Side-chain swaps in a nanobody directed at a Bacteroidota cupin

The target is a cupin type-2 domain-containing protein from Bacteroidota.

Target sequence: MENKPLDNVFDAPGWDKIKEYYETLIEKPGFRIEKIMSSGHTSPAEGWYDQNENETVILLKGHAVIEFEKDRRVEMKTGDVLTIYAHELHKVVFTSVDPECVWVAVFWN

Starting nanobody, numbered sequentially along the chain: QVQLVESGGGSVQAGGSLRLSCAASGYTISTYLVAWFRQAPGKGDERVAVITPGGGRTNYADSVKGRFTISQDNAKNTVYLQMNSLKPEDTALYYCASYIELKRGEGEVNWGQGTQVTVSS

Predicted starting complex, target first:
């Protein structure tokens, strides 16, 4: 019997954990889906992410804190889903190391 | 030019201590995430300790918790790994790396070349 190839979002063979791990799962006009892995990685202390796409992010493993303008902080735990709209300034201020964070992000317009 | 240079490795008996140094030049190490890794013979790399930018948070691999301590001295532009209660299985090439994210999905990594630690029983 021939099986379809399967990937597992929790697998990152060869990831050295120096940089965040990024993998595009699907990219089509108008949207893409990325898998992201973090382990203590955070955004720079100064500056903000400012992106043209809307982003719906799902935290599948780990614990993280995302900061928005005016010191608004959102704590995400495993299973949480957050939508960040285009041009909404944000940054990641905490990601757990053990367990590492596993994210799936959907970018859409 | 930017560099990371490790020092402090050597041979010790089990139960002993060593302190490794990771000295940066050409940039300010405190604005980077810094990690110590080790590569034992025949094994893959293991991130044993990490310190977040500004020195606010640290974390350790389970295999070294309670025995290893990462710290930084910003005046010396240096990150340390204090290794206590060393075991033969801690024998490895130890190296440090620094990472800074410039924008989403893009960042810079600087690697040291490593310092050997050998722990005999």
């Amino acid at each position: 019997m021939e099986n379809k190839p399967l990937d597992n979002v929790f697998d990152a063979p060869g990831w050295d954990k120096i940089k965040e791990y990024y993998e595009t799962l699907i990219e089509k006009p108008g949207f893409r889906i990325e898998k992201i892995m973090s382990s203590g990685h955070t955004s720079p202390a100064e500056g903000w992410y400012d992106q043209n796409e809307n982003e719906t992010v799902i935290l599948l493993k780990g614990h993280a804190v995302i900061e928005f303008e005016k010191d608004r902080r959102v704590e995400m735990k495993t299973g949480d889903v957050l939508t960040i709209y285009a041009h909404e300034l944000h940054k990641v201020v905490f990601t757990s190391v053990d367990p590492e964070c596993v994210w799936v992000a959907v970018f859409w317009n | 030019q930017v560099q990371l240079v490790e020092s402090g490795g050597g041979s010790v008996q089990a139960g002993g201590s060593l302190r490794l140094s990771c000295a940066a030049s050409g940039y300010t190490i405190s604005t980077y995430l810094v990690a110590w890794f080790r590569q034992a013979p025949g094994k893959g790399d293991e991130r044993v300790a990490v310190i977040t930018p500004g020195g606010g948070r640290t974390n350790y691999a389970d295999s070294v918790k309670g025995r290893f301590t990462i710290s930084q001295d910003n005046a010396k532009n240096t990150v340390y790994l204090q290794m206590n209660s060393l075991k033969p299985e801690d024998t490895a090439l130890y190296y440090c790396a620094s990472y800074i994210e410039l924008k989403r999905g893009e960042g810079e990594v600087n690697w040291g070349q490593g310092t050997q630690v050998t722990v005999s029983s």

All structures are predicted, and the binding outcomes are computed from them rather than measured.

Round 1. Tryptophan goes in place of the nanobody's CDR3 residue Glu101, which hydrogen-bonds to target Tyr49 and lies near the like-charged target Glu20. The swap hurts predicted binding. The variant has no reliable placement; losing the hydrogen bond or adding bulk may outweigh any relief of charge repulsion.

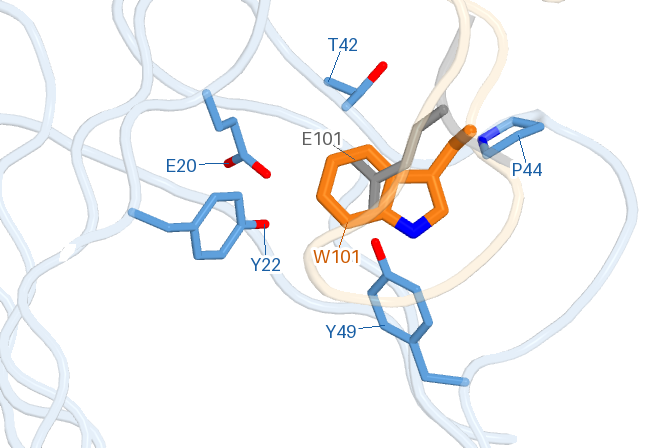
Tryptophan in place of Glu101 near target Glu20 and Tyr49, with the old side chain gray, the new one orange and target residues blue. Here and below, any dashes link polar atoms that lie close in one sampled model; only those that persist from model to model count as bonds in the text.

Round 2. Isoleucine replaces CDR1 Leu33, which rests against target Gly40 and His41, and valine replaces CDR2 Asn59, which contacts target Val97. The predicted outcome is a loss of affinity. The binding geometry is uncertain, and the two effects cannot be separated.

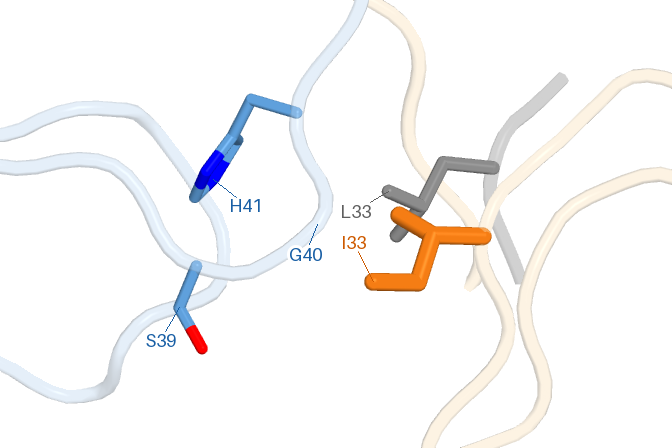
Isoleucine in place of Leu33, beside target Gly40 and His41.

Round 3. Tyrosine replaces Thr52 and serine replaces Pro53, CDR2 residues that graze target Gly40 and Thr42, respectively. Isoleucine replaces CDR3 Tyr99, which lies against target Ile18, Lys19 and His41. In silico, the combination should lower affinity sharply. No dependable complex emerges; removing the broad aromatic contact is one possible cause.

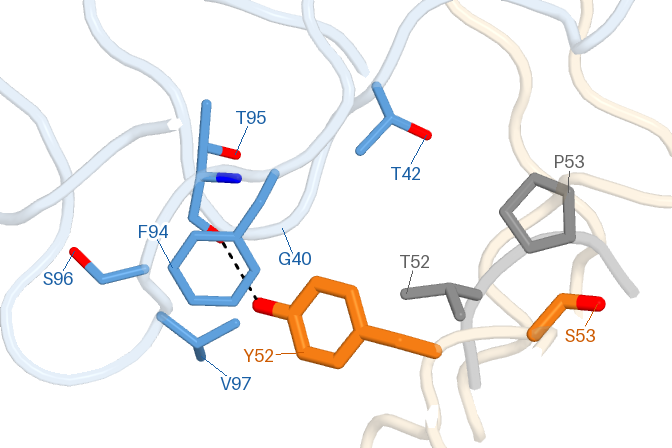
Tyrosine and serine in place of Thr52 and Pro53, near target Gly40 and Thr42.

Round 4. Aspartate goes in place of CDR3 Val109, which touches target Ile18 and Lys19. Modelled binding comes out stronger than for the parent sequence, and the swap is kept. Asp109 forms a salt bridge with target Lys19, and framework Trp111 gains contact with target Asp16. The charge pairing probably outweighs the lost Ile18 contact and the nearby negative charge of Asp16.

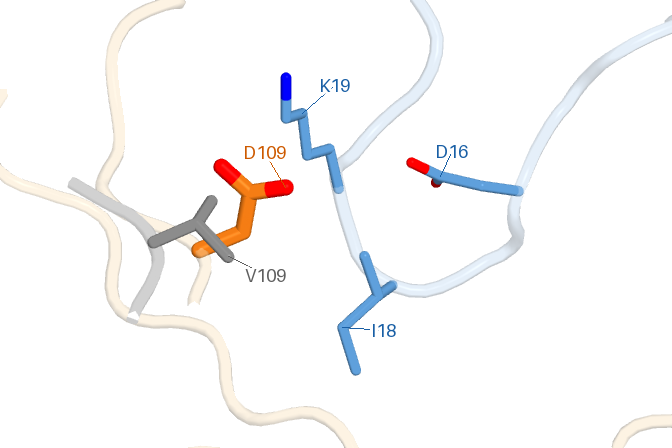
Aspartate in place of Val109, with target Asp16, Ile18 and Lys19.

Round 5. Histidine replaces Leu33, tyrosine replaces Ala97 and arginine replaces Tyr99. The old residues together cover target Ile18, Lys19, Gly40 and His41. The predicted interaction suffers greatly. The variant cannot be placed with confidence. Crowding at target Ile18 or repulsion from target Lys19 may contribute, but neither is isolated.

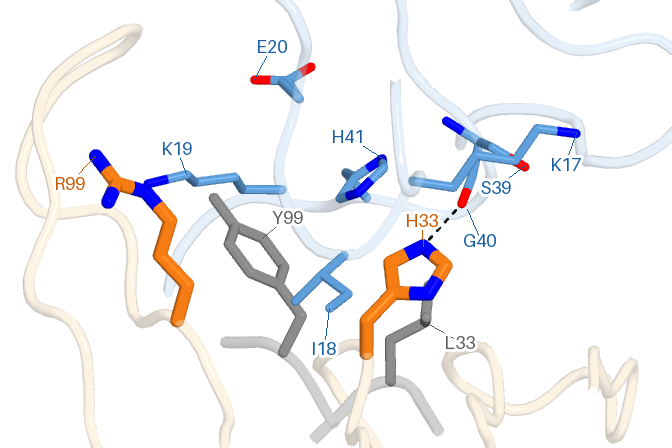
Histidine and arginine in place of Leu33 and Tyr99, near target Lys19, Gly40 and His41.

Round 6. Phenylalanine replaces both CDR2 Val50, which contacts target Val97, and Tyr99, beside target Ile18, Lys19 and His41. Glutamine replaces Asp109, the partner of target Lys19. The binder falls far below the parent sequence in the prediction. Its position is unresolved. Glutamine cannot form a salt bridge, although either phenylalanine could also be responsible.

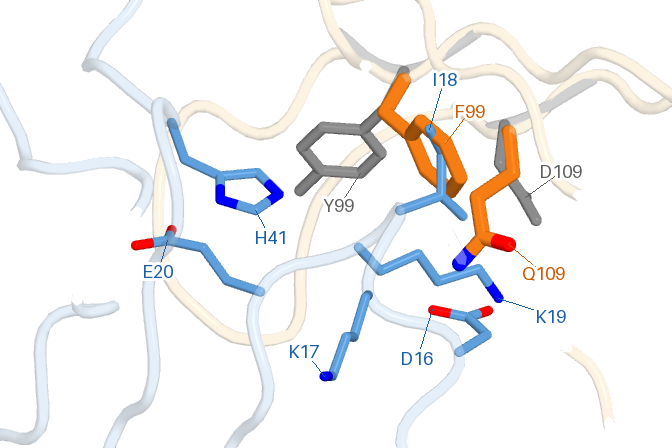
Phenylalanine and glutamine in place of Tyr99 and Asp109, overlaid on the parent pose near target Ile18 and Lys19.

Round 7. Isoleucine goes in place of CDR3 Gly105, which only brushes target Tyr22. The swap badly hurts predicted binding. With no trustworthy structure, the reason is tentative: the loop may need glycine's small size or backbone freedom.

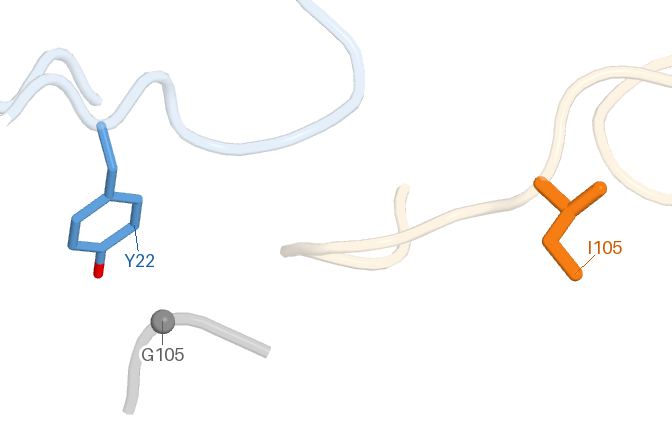
Isoleucine in place of Gly105, overlaid on the parent pose beside target Tyr22.

Round 8. In CDR2, lysine replaces Pro53, which has no persistent contact, and glutamine replaces Arg57, which leans on target Phe94. The predicted outcome is a gain of affinity, and both swaps are carried forward. Lys53 hydrogen-bonds to target Thr42. Gln57 lies along target Phe94, Ser96 and Val97 and hydrogen-bonds to the backbone of Thr95 and Val97. These bonds plausibly anchor the loop, though the credit cannot be divided.

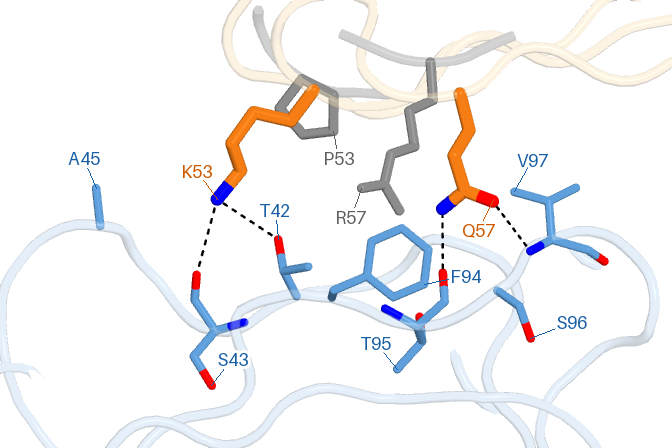
Lysine and glutamine in place of Pro53 and Arg57, with target Thr42, Phe94, Thr95 and Val97.

Round 9. Arginine replaces CDR2 Gly54, which has no regular partner, and glutamine replaces Glu101, which contacts target Pro44 and hydrogen-bonds to target Tyr49. In silico, the pair should reduce affinity substantially. The docking is unreliable, leaving open whether the lost glycine, the lost carboxylate or both matter.

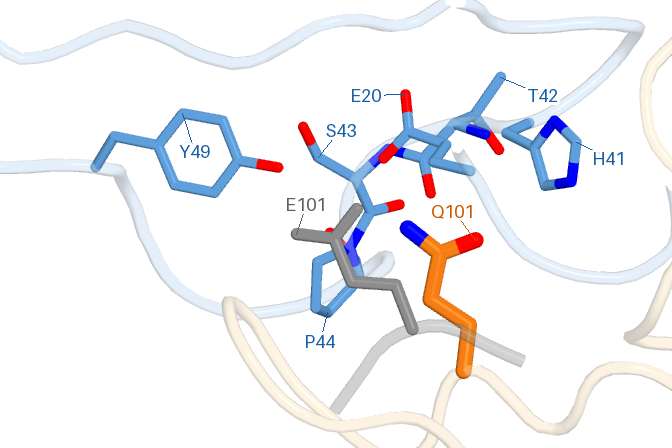
Glutamine in place of Glu101, overlaid on the parent pose near target Glu20, Pro44 and Tyr49.

Round 10. Lysine goes in place of Asp109, which sits against target Lys19 and near target Asp16. Computed binding comes out weaker than for the parent sequence. Lys109 forms a salt bridge with target Asp16 and touches Ile18 and Lys19. However, the nanobody's Arg47 and Lys53 lose their hydrogen bonds to target Lys17 and Thr42, respectively. The new charge pair apparently fails to offset these losses.

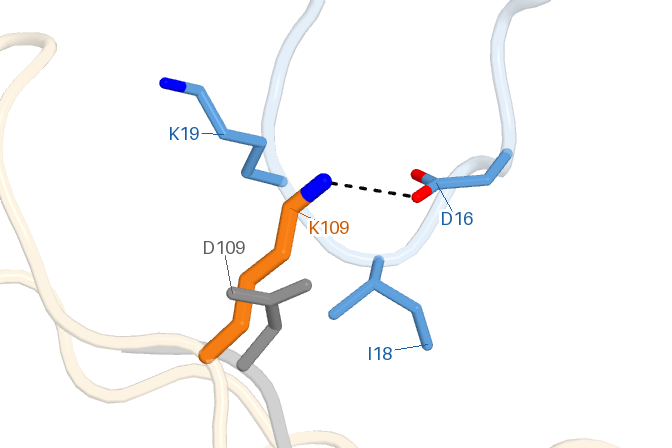
Lysine in place of Asp109, with target Asp16, Ile18 and Lys19.

Round 11. Tyrosine replaces Lys53, hydrogen-bonded to target Thr42, and leucine replaces Tyr99, which spans target Ile18, Lys19 and His41. The modelled interaction suffers severely. Tyr53 finds no lasting partner, and Leu99 reaches only target Ile18. The nanobody's Glu101 and Arg104 also lose their hold on target Tyr49, suggesting that both loops are less well seated.

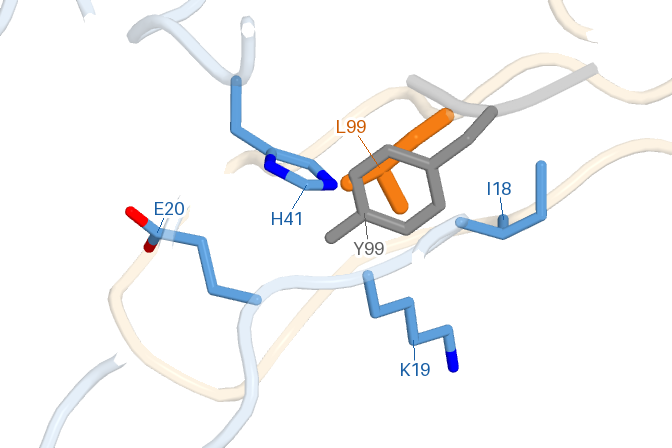
Leucine in place of Tyr99, with target Ile18, Lys19 and His41.

Round 12. Arginine replaces Gly54 and valine replaces Gly56, neither of which consistently touches the target. The binder is predicted to underperform the parent sequence by a wide margin. Val56 meets target Phe94, while Arg54 remains unengaged. The contacts do not explain the drop, though Arg54 is shared with round 9 and may disturb the CDR2 turn.

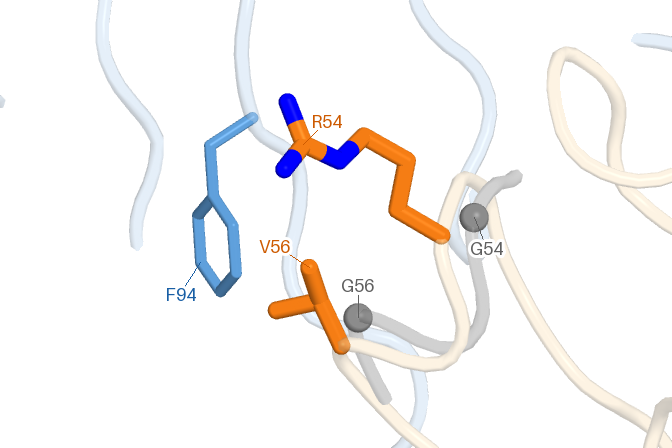
Arginine and valine in place of Gly54 and Gly56, with target Phe94.

Round 13. Arginine goes in place of CDR3 Ile100, which has no stable contact with the target. The swap greatly hurts predicted binding. Arg100 makes none either, but the nanobody shifts and its Arg104 loses a hydrogen bond to target Gln51. Ile100 may therefore support the loop's shape.

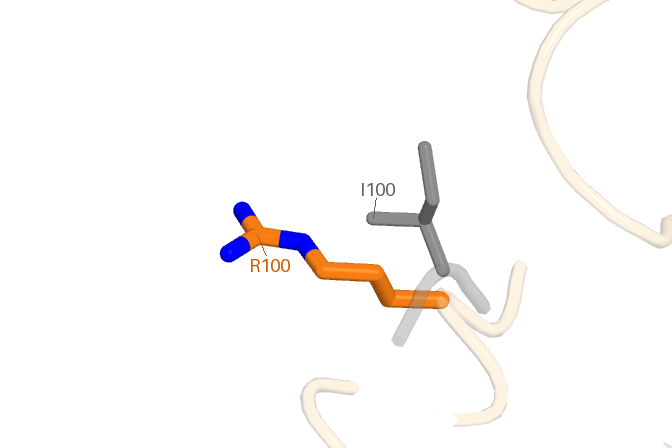
Arginine in place of Ile100, with the parent overlaid on the new pose and no target residue near enough to draw.

Round 14. Aspartate replaces CDR1 Ala35 and arginine replaces CDR3 Ser98, both at the fringe of target Ile18. Serine replaces Asp109, next to target Lys19. The predicted outcome is a large loss of affinity. No clear binding mode results. Charges beside the hydrophobic Ile18 may be costly, as may removing the acid at 109.

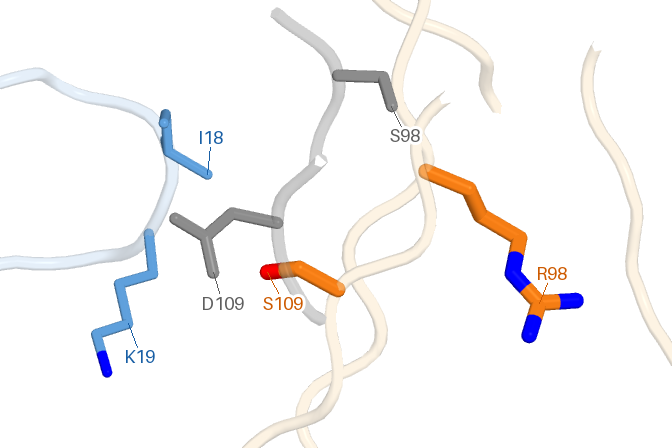
Arginine and serine in place of Ser98 and Asp109, with target Ile18 and Lys19.

Round 15. Aspartate replaces CDR1 Thr31 and valine replaces Gly56, both without sustained contacts. Valine also replaces Asn59, which touches target Val97 and Asp98. In silico, the set should raise affinity, and all three swaps enter the parent sequence. Val56 rests on target Phe94 and Val59 on target Val97, while Asp31 stays unengaged. Hydrophobic contact is a likely benefit, but no swap is isolated. Each valine appeared earlier in a losing combination (rounds 2 and 12), so its accompanying swaps or background probably matter.

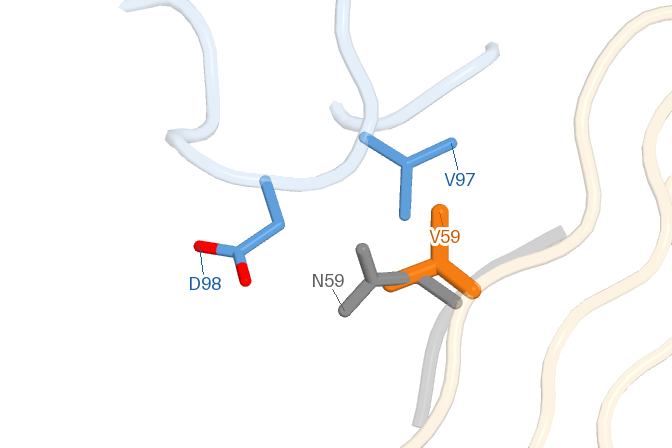
Valine in place of Asn59, with target Val97 and Asp98.

Round 16. Histidine replaces Thr52, which contacts target Gly40, and methionine replaces Ser98, which skims target Ile18. Tyrosine replaces Glu101, which engages target Pro44 and Tyr49. Predicted binding comes out much weaker than for the parent sequence. The arrangement of the complex is doubtful. All three side chains grow, so crowding is plausible, as is loss of the glutamate's hydrogen bond.

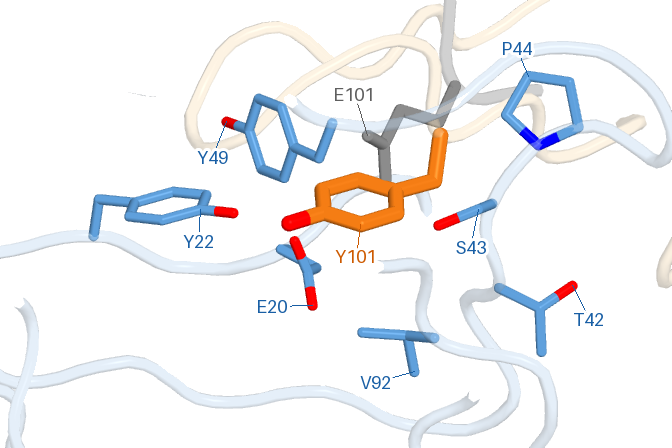
Tyrosine in place of Glu101, near target Glu20, Pro44 and Tyr49.

Round 17. Isoleucine goes in place of Gln57, which touches target Phe94 and Val97 and hydrogen-bonds to the backbone of Thr95 and Val97. The computed interaction suffers markedly. Ile57 retains only target Phe94, and the nanobody's Val56 and Phe37 lose contact with target Phe94 and Ile18, respectively. The glutamine amide thus seems to supply anchoring that a hydrocarbon cannot.

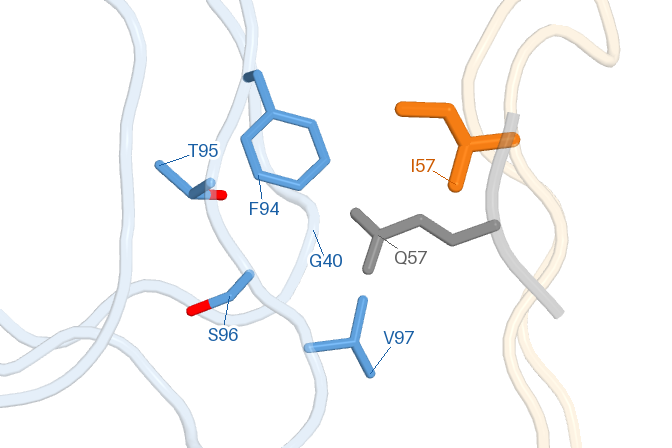
Isoleucine in place of Gln57, with target Phe94, Thr95 and Val97.

The best design is that of round 15, which carries Asp31, Lys53, Val56, Gln57, Val59 and Asp109. Its interface is confidently modelled, and it is predicted to bind far better than the starting nanobody.

Final sequence: QVQLVESGGGSVQAGGSLRLSCAASGYTISDYLVAWFRQAPGKGDERVAVITKGGVQTVYADSVKGRFTISQDNAKNTVYLQMNSLKPEDTALYYCASYIELKRGEGEDNWGQGTQVTVSS

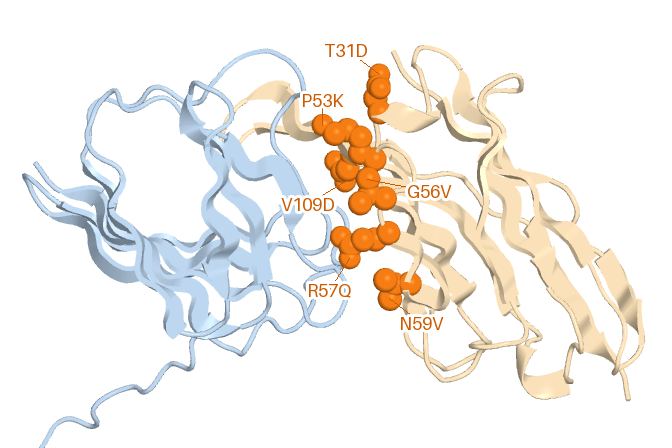
The final complex, with the target pale blue, the nanobody pale orange and side chains that differ from the start as orange spheres.

The predictions favor a binder that covers target Ile18 with nonpolar surface, here from Phe37, Ala97, Tyr99 and Trp111, and offers target Lys19 an acid at position 109. In CDR2, they favor glutamine at 57 to bond with the target backbone at Thr95 and Val97. Valines at 56 and 59 suit target Phe94 and Val97, and Lys53 now bonds to the backbone of target Ser43, although these three were gained only in combinations. In CDR3, Glu101 and Arg104 hold target Tyr49, and Arg104, never varied, also forms a salt bridge with target Glu55.

The predictions disfavor lysine at 109, tryptophan at 101, and isoleucine at 57 or 105. Arginine at 100 also fares poorly, despite the position's lack of direct contact. Every variant that replaces Tyr99 or introduces Arg54 is predicted to bind far worse, though always alongside other swaps.